# Designing a minibinder for an Actinomycetes primase/polymerase-like protein

The target is a bifunctional DNA primase/polymerase-like protein from Actinomycetes.

Target sequence: MEGTPCERKASTMTLDQQVRPDQHTGPDPADAYYGGVFGWSVRRQGARLFLALENGLCAVTLPKLTSGPVRHHLSALGCEGPSLILPTQHGPRLAILAETDGELLLRGSLPADVTVLDSGALLPLPTGQQAPGLGPEWLTAPDPRHRWLPSVSAVLAGVRQRP

Starting binder sequence: PEYLYYAEIAKNYWAALFKYDFDGEILYSFVLFRYENPGGEETTTVLEVFNDEDEKAFYARAQEVIERVRAAN

Co-folded model of the target and the binder:
């Protein structure tokens, strides 16, 4: 912690003691984390933060209970990326982040329990301000060291291999 | 991640410093961004991002960026 020029640590502590977290005069740190570190398009609606699925970013959603084979498929290929648990009234769903490959935006061939979200659709993001189980949670968290994502094709191949 | 530092370092310029712990593997990230909220419409423009595993080098570089931004504004 004190391995850098000493003024940075003291400056951080002094500023932290003077900052009123409840003033809400600027962006939440989660905005900088998701938008800055990962370069994602984020949208804030009050206390809730959303990932905008645009610029080639999409998500494949399916029931969490049947997602294990898909995640195993991606892991075996070395391309498992972030996946988000979304609570719904019909049970938890998993949203697997992926890159669109253009041709997979065509509809009509998806299993009934699978939806591909894109075109600016919004996914809620965990911010640490929500009670466990009441909001989105990462099953596989984004990794700043490995920011690449599976293609939609790779995810859907795993979907089609479900028993 | 752990937020090490988060503040407006000059008008509309923000710095965010993060620490990650991946099963004992430590990584630090710095984000410099411009944030404006004219008329309630928020805009964020990321200006500089870097990562480092070395805490001393990370803070030294982060301090250089912060001082440069403060001097220019």

All structures and binding effects described here are computed predictions, not measurements.

## The binder's helix and sheet

Problem: What happens with glutamate in place of Ala60 and aspartate in place of Ala62, both in the binder's helix?

Solution: Predicted binding is essentially unchanged. The model cannot place the starting design on the target with confidence, and two added negative charges leave it just as uncertain. The starting design remains the running best.

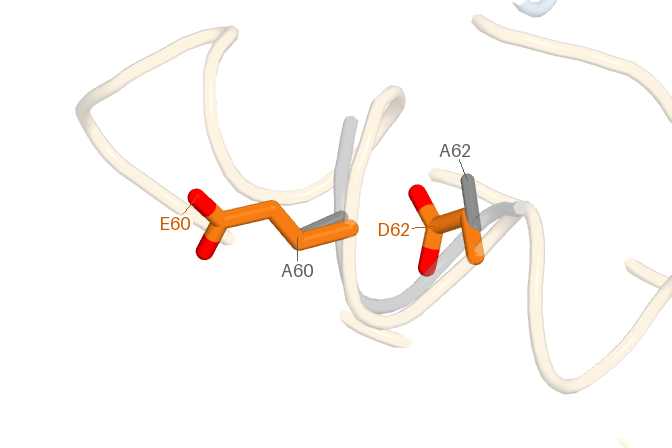
Glutamate in place of Ala60 and aspartate in place of Ala62, with old side chains gray and new ones orange; target residues, blue in close-ups, are too distant to appear here. Each close-up shows one of several predicted models, with close polar atoms joined by dashes; the discussion ignores those that don't recur across predictions.

Problem: How does the binder fare with methionine in place of Tyr35, on its third strand, and tryptophan in place of Ala62?

Solution: This mutant is disfavored by the calculation and is set aside. One substitution trades an aromatic ring for a flexible chain, while the other adds a bulky ring to the helix. Neither design docks reliably, so contacts cannot explain the drop or assign it to either change.

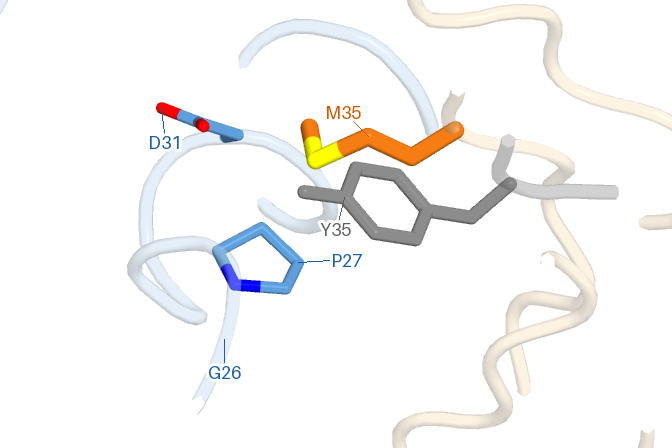
Methionine in place of Tyr35, shown with target Gly26, Pro27 and Asp31.

Problem: What does arginine in place of Tyr59 do in the binder's helix?

Solution: Predicted affinity stays about level. A long, positively charged side chain replaces the aromatic one, but the binder still has no well-defined position on the target.

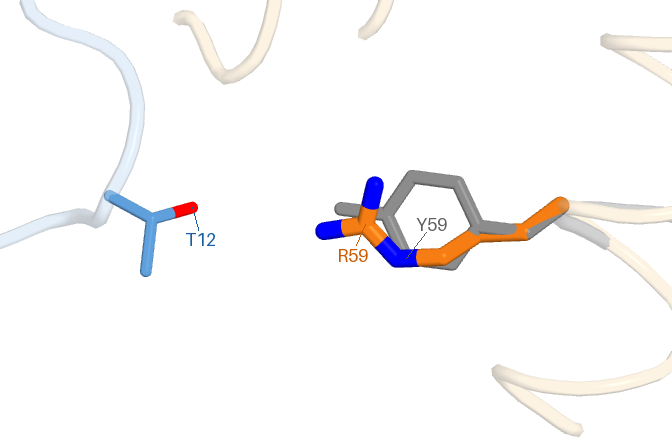
Arginine in place of Tyr59, shown with target Thr12.

Problem: What about histidine in place of Tyr59?

Solution: By the model, this mutant is about as likely to bind as the running best. The smaller, more polar ring leaves the docking unresolved, and the starting sequence stays.

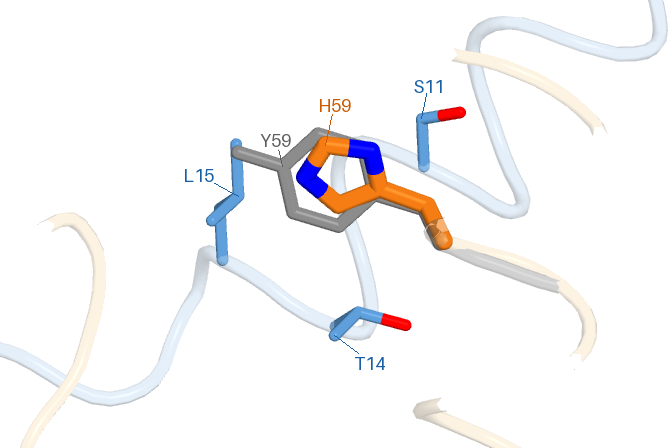
Histidine in place of Tyr59, shown with target Ser11, Thr14 and Leu15.

Problem: What follows from aspartate in place of Tyr20, on the binder's second strand?

Solution: Predicted binding is greatly improved, and this mutant becomes the running best. The binder now settles into a definite pose, with its Asp20 lying against target Tyr33 and forming a hydrogen bond to it. A carboxylate is a natural partner for a tyrosine hydroxyl. That bond need not be the cause of the gain, however: the original tyrosine may simply have been too bulky to let the two surfaces meet.

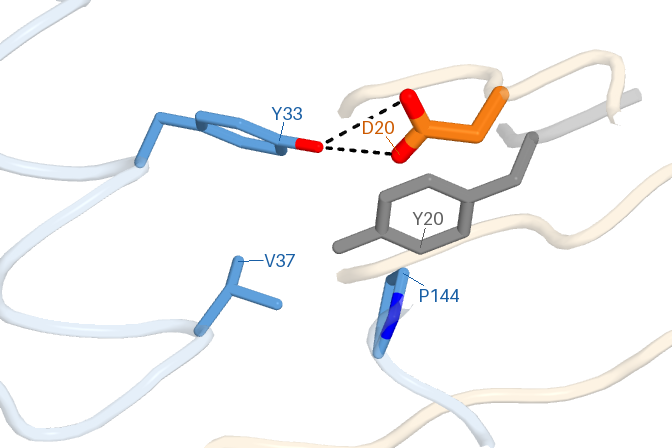
Aspartate in place of Tyr20, shown with target Tyr33, Val37 and Pro144.

Problem: With Asp20 in the binder, what is the effect of lysine in place of Tyr59?

Solution: Predicted affinity is higher, and the lysine is carried forward. In the docked binder, Tyr59 rests against target Met13, whereas Lys59 has no lasting contact with the target. Lysine generally suits an exposed helix surface, but the contacts do not explain the gain. Arginine and histidine were tested here in a binder that did not dock reliably, so their results are not directly comparable.

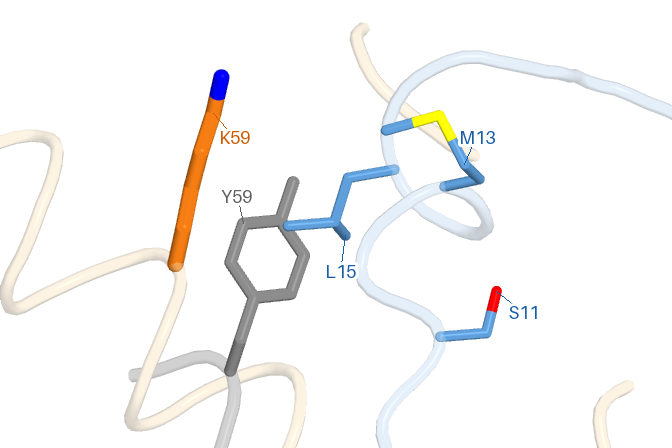
Lysine in place of Tyr59, shown with target Ser11, Met13 and Leu15.

## Loops and strands around the interface

Problem: How does histidine in place of Asn37, in a binder loop, affect the design?

Solution: The substitution is expected to hurt and is not kept. Asn37 only grazes target Thr25, and histidine finds no stable partner. The binder also shifts, so that its Tyr35 loses both a hydrogen bond to the backbone of target Thr25 and a contact with target Gly26. Binder Val31 and Ile66 gain contacts with target Ala32 and Leu15, respectively, but these apparently do not compensate.

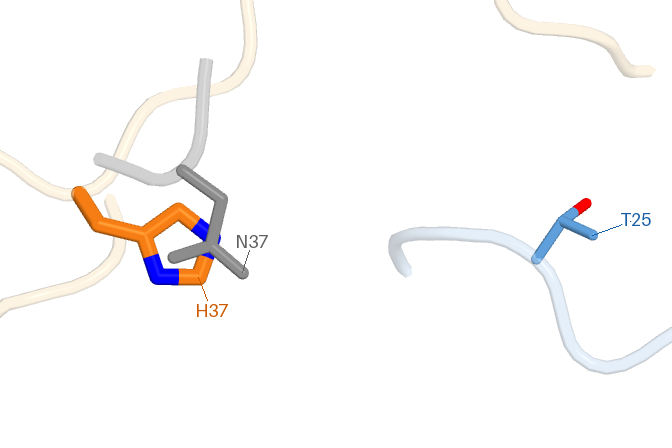
Histidine in place of Asn37, shown with target Thr25.

Problem: What does valine in place of Tyr3 do on the binder's first strand?

Solution: Predicted binding is reduced, so the running best stands. Both side chains touch target Pro29, and the contact changes lie elsewhere. Binder Glu53 loses its salt bridge to target Arg145, and binder Tyr35 loses its hydrogen bond to target Thr25, while binder Phe22 comes against that same arginine. The cost may lie in those distant losses more than in the valine's local fit.

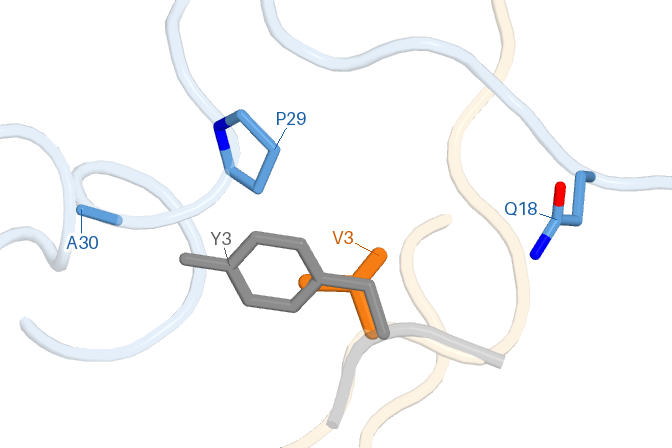
Valine in place of Tyr3, shown with target Gln18, Pro29 and Ala30.

Problem: What comes of methionine in place of Leu27, on the binder's third strand?

Solution: The mutant is less likely to bind, by the model, and leucine stays. Either residue lies against target Pro144 and Arg145, and binder Asp20 even gains a contact with that proline. The contacts alone do not account for the decline. Perhaps branched leucine fills this spot with less loss of freedom than the more flexible methionine.

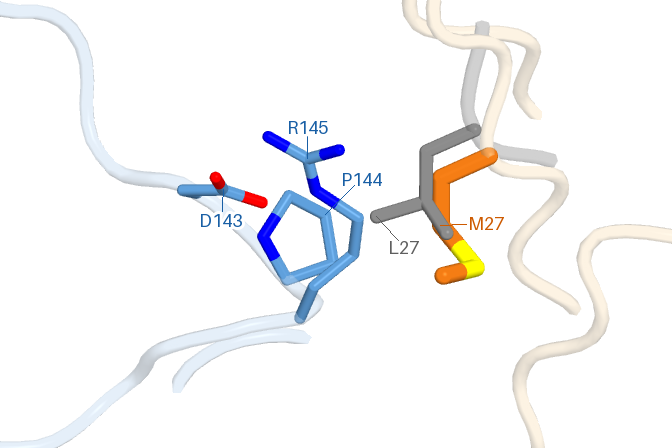
Methionine in place of Leu27, shown with target Asp143, Pro144 and Arg145.

Problem: How does the binder respond to isoleucine in place of Asp20?

Solution: Predicted affinity is about the same, and Asp20 is retained. Isoleucine gives up the hydrogen bond to target Tyr33 but still touches that residue, and it also reaches target Val37 and Pro144. Nearby, binder Phe22 meets target Ala141 and Pro142, and the backbone of binder Ile26 bonds to target Arg145. The hydrogen bond from binder Tyr35 is lost.

A charged residue and a hydrophobic one thus serve about equally at position 20. Both are smaller than tyrosine, which supports the idea that removing the large ring is what matters.

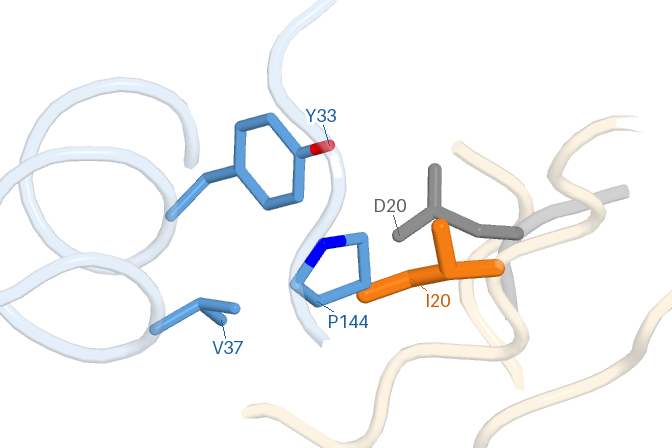
Isoleucine in place of Asp20, shown with target Tyr33, Val37 and Pro144.

Problem: What is the result of asparagine in place of Glu53, in a binder loop?

Solution: Predicted affinity is lower, and the substitution is dropped. Glu53 forms a salt bridge with target Arg145, while the shorter, neutral asparagine holds on to nothing on the target. Losing the charge pair is the likeliest explanation, although the hydrogen bond between binder Tyr35 and target Thr25 disappears too.

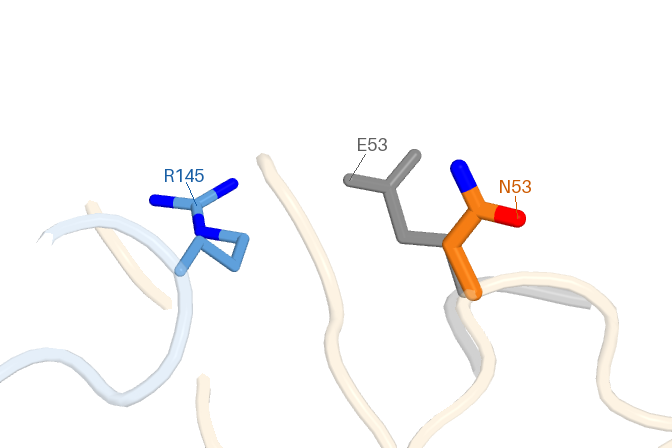
Asparagine in place of Glu53, shown with target Arg145.

## The face of the sheet

Problem: What happens with tyrosine in place of Val46, on the binder's fourth strand?

Solution: The calculation favors this mutant, which becomes the running best. Valine scarcely reaches target Gly35 and Gly36, whereas tyrosine lies against both and forms a hydrogen bond to the backbone of target Asp31. Glycines leave an open patch on a helix, and a flat ring probably covers it better than a short, branched side chain can. Binder Tyr35 again loses its hydrogen bond, which suggests that this bond is dispensable.

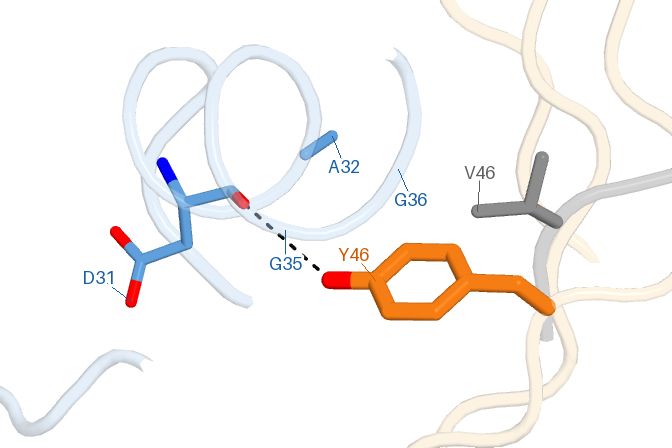
Tyrosine in place of Val46, shown with target Asp31, Ala32, Gly35 and Gly36.

Problem: What does isoleucine in place of Phe18 do on the binder's second strand?

Solution: Predicted binding is roughly unchanged, and phenylalanine stays. Its ring touches target Pro29, Ala32, Tyr33 and Val37, of which isoleucine keeps only Tyr33. Binder Tyr3 gains a contact with that same target tyrosine, which may offset the loss. A well-connected residue is not necessarily an irreplaceable one.

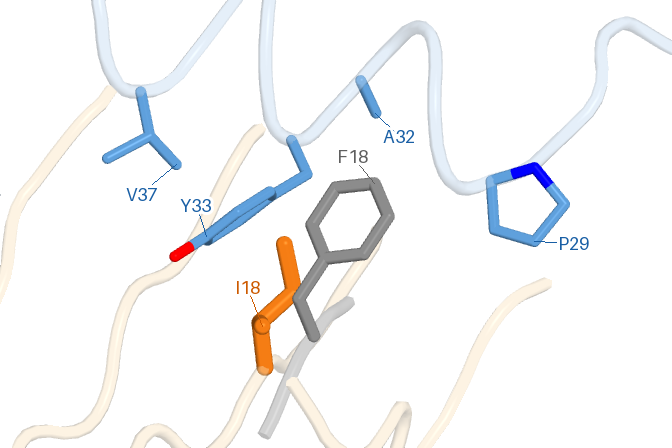
Isoleucine in place of Phe18, shown with target Pro29, Ala32, Tyr33 and Val37.

Problem: How does the binder fare with valine in place of Tyr3 and phenylalanine in place of Tyr6, both on its first strand?

Solution: Together they are expected to help, and both enter the running best. Val3 keeps the contact with target Pro29. Phe6 lacks the hydrogen bond that Tyr6 makes to the backbone of target Pro27, but it touches target Asp28 as well as Pro27 and Pro29. The pose moves, separating binder Trp14 from target Gly26 and binder Leu17 from target Leu15.

A less polar strand may sit more comfortably against the two target prolines. Valine alone was disfavored, but that was before the binder had Tyr46, and phenylalanine has no separate test, so the credit belongs to the pair.

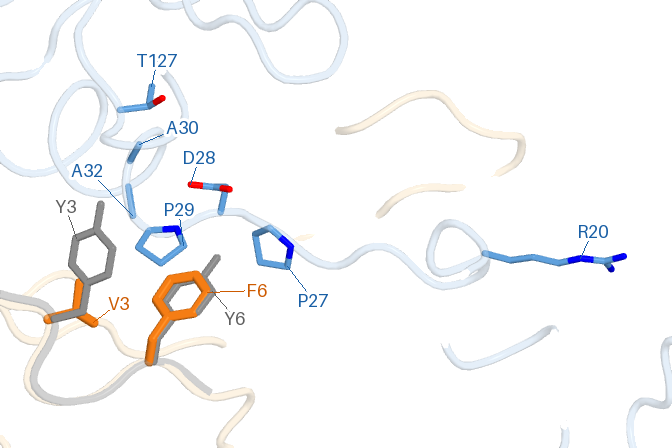
Valine in place of Tyr3 and phenylalanine in place of Tyr6, shown with target residues including Pro27, Asp28 and Pro29.

Problem: What is the effect of asparagine in place of Val49, on the binder's fourth strand?

Solution: The calculation has no real preference, so valine remains. Val49 sits against target Gly36, while asparagine only brushes target Gly36, Val37 and Arg147. Binder Val31 picks up a contact with target Val37, possibly making up for the looser fit.

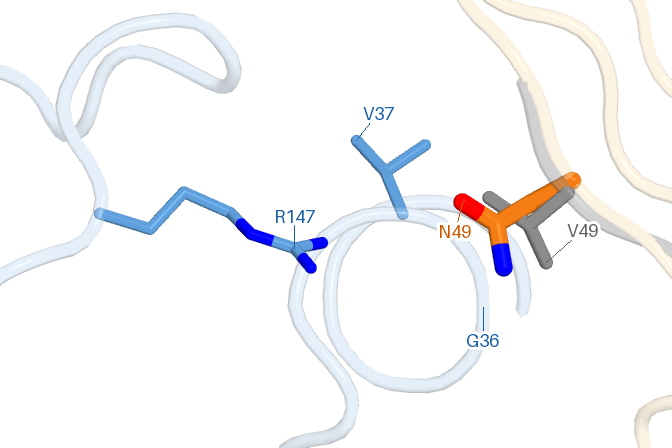
Asparagine in place of Val49, shown with target Gly36, Val37 and Arg147.

Problem: What comes of methionine in place of Phe18 together with arginine in place of Val31, on the binder's second and third strands?

Solution: Predicted binding is sharply reduced, and neither substitution is kept. In the running best, Phe18 covers the hydrophobic patch around target Tyr33, and Val31 meets target Gly36. The mutant can no longer be docked with any certainty. A long, charged arginine plausibly fits badly where the sheet lies close to the target helix, and position 18 has already tolerated isoleucine. Still, neither change is tested alone, so either or both could be responsible.

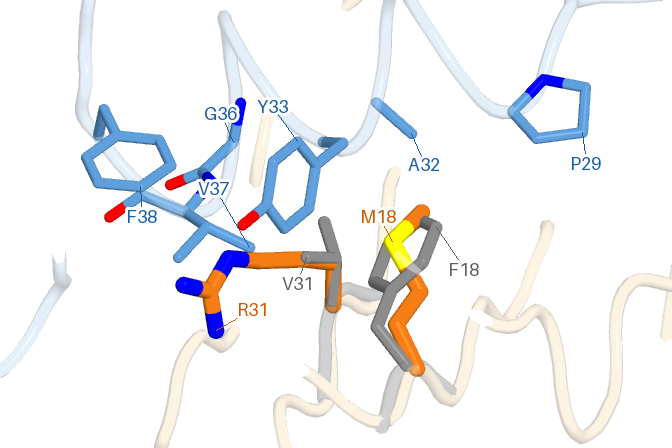
Methionine in place of Phe18 and arginine in place of Val31, laid onto the earlier pose with target residues including Pro29, Tyr33, Gly36 and Val37.

Problem: What does phenylalanine in place of Tyr35 do on the binder's third strand?

Solution: Predicted affinity holds about steady, and tyrosine is retained. Although the pose shifts, either ring rests against target Gly26 and Pro27. The hydroxyl makes no hydrogen bond to the target in the running best, which may be why removing it matters so little.

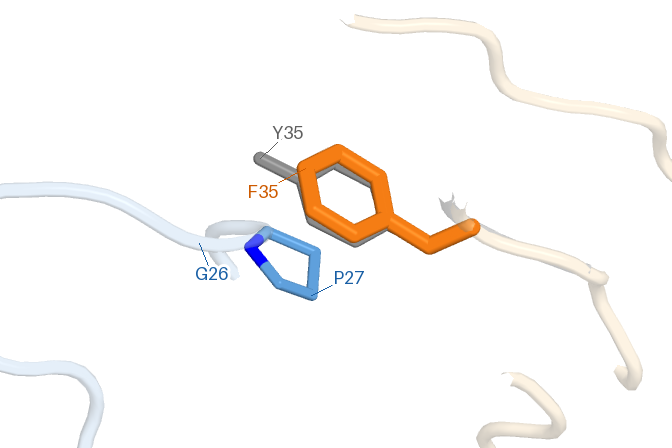
Phenylalanine in place of Tyr35, shown with target Gly26 and Pro27.

## What this target wants from a binder

The best design overall has valine in place of Tyr3, phenylalanine in place of Tyr6, aspartate in place of Tyr20, tyrosine in place of Val46 and lysine in place of Tyr59. Its predicted binding is greatly improved over the start, and its interface is modelled with confidence.

Final binder sequence: PEVLYFAEIAKNYWAALFKDDFDGEILYSFVLFRYENPGGEETTTYLEVFNDEDEKAFKARAQEVIERVRAAN

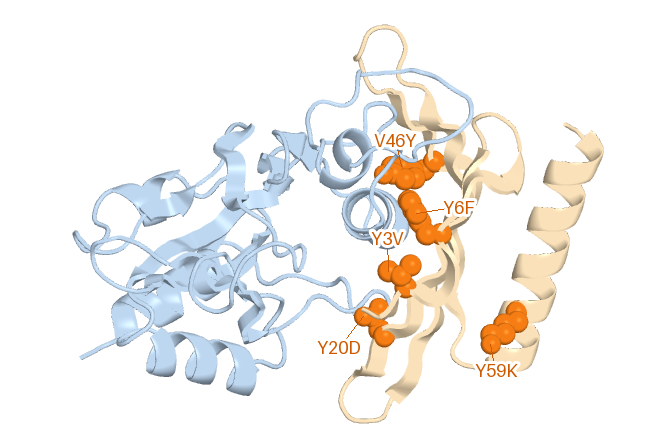
The final complex, with the target pale blue, the binder pale orange and the side chains that differ from the start as orange spheres.

The predictions favor a largely hydrophobic sheet laid over the target from Gly26 to Val37. Binder Val3, Phe6, Trp14, Phe33 and Tyr35 cover the stretch around target Pro27 and Pro29, and phenylalanine serves about as well at position 35. Binder Phe18 meets target Tyr33 and its neighbors, though isoleucine is tolerated there in a binder that still has Tyr3. Over target Gly35 and Gly36, the calculation favors tyrosine at binder position 46, with compact Val31 and Val49 alongside.

Binder position 20 gives the largest predicted gain and appears to need a side chain smaller than tyrosine, with aspartate and isoleucine both fitting. Near target Pro144 and Arg145, the model prefers leucine at binder position 27 and glutamate at 53, and binder Glu25 also pairs with the arginine. On the binder's helix, lysine is favored over tyrosine at position 59, though it has no lasting target contact.

The predictions argue against tyrosine at binder position 20, methionine at 27, histidine at 37 and neutral asparagine at 53. They also weigh heavily against combining methionine at 18 with arginine at 31 on the hydrophobic face of the sheet.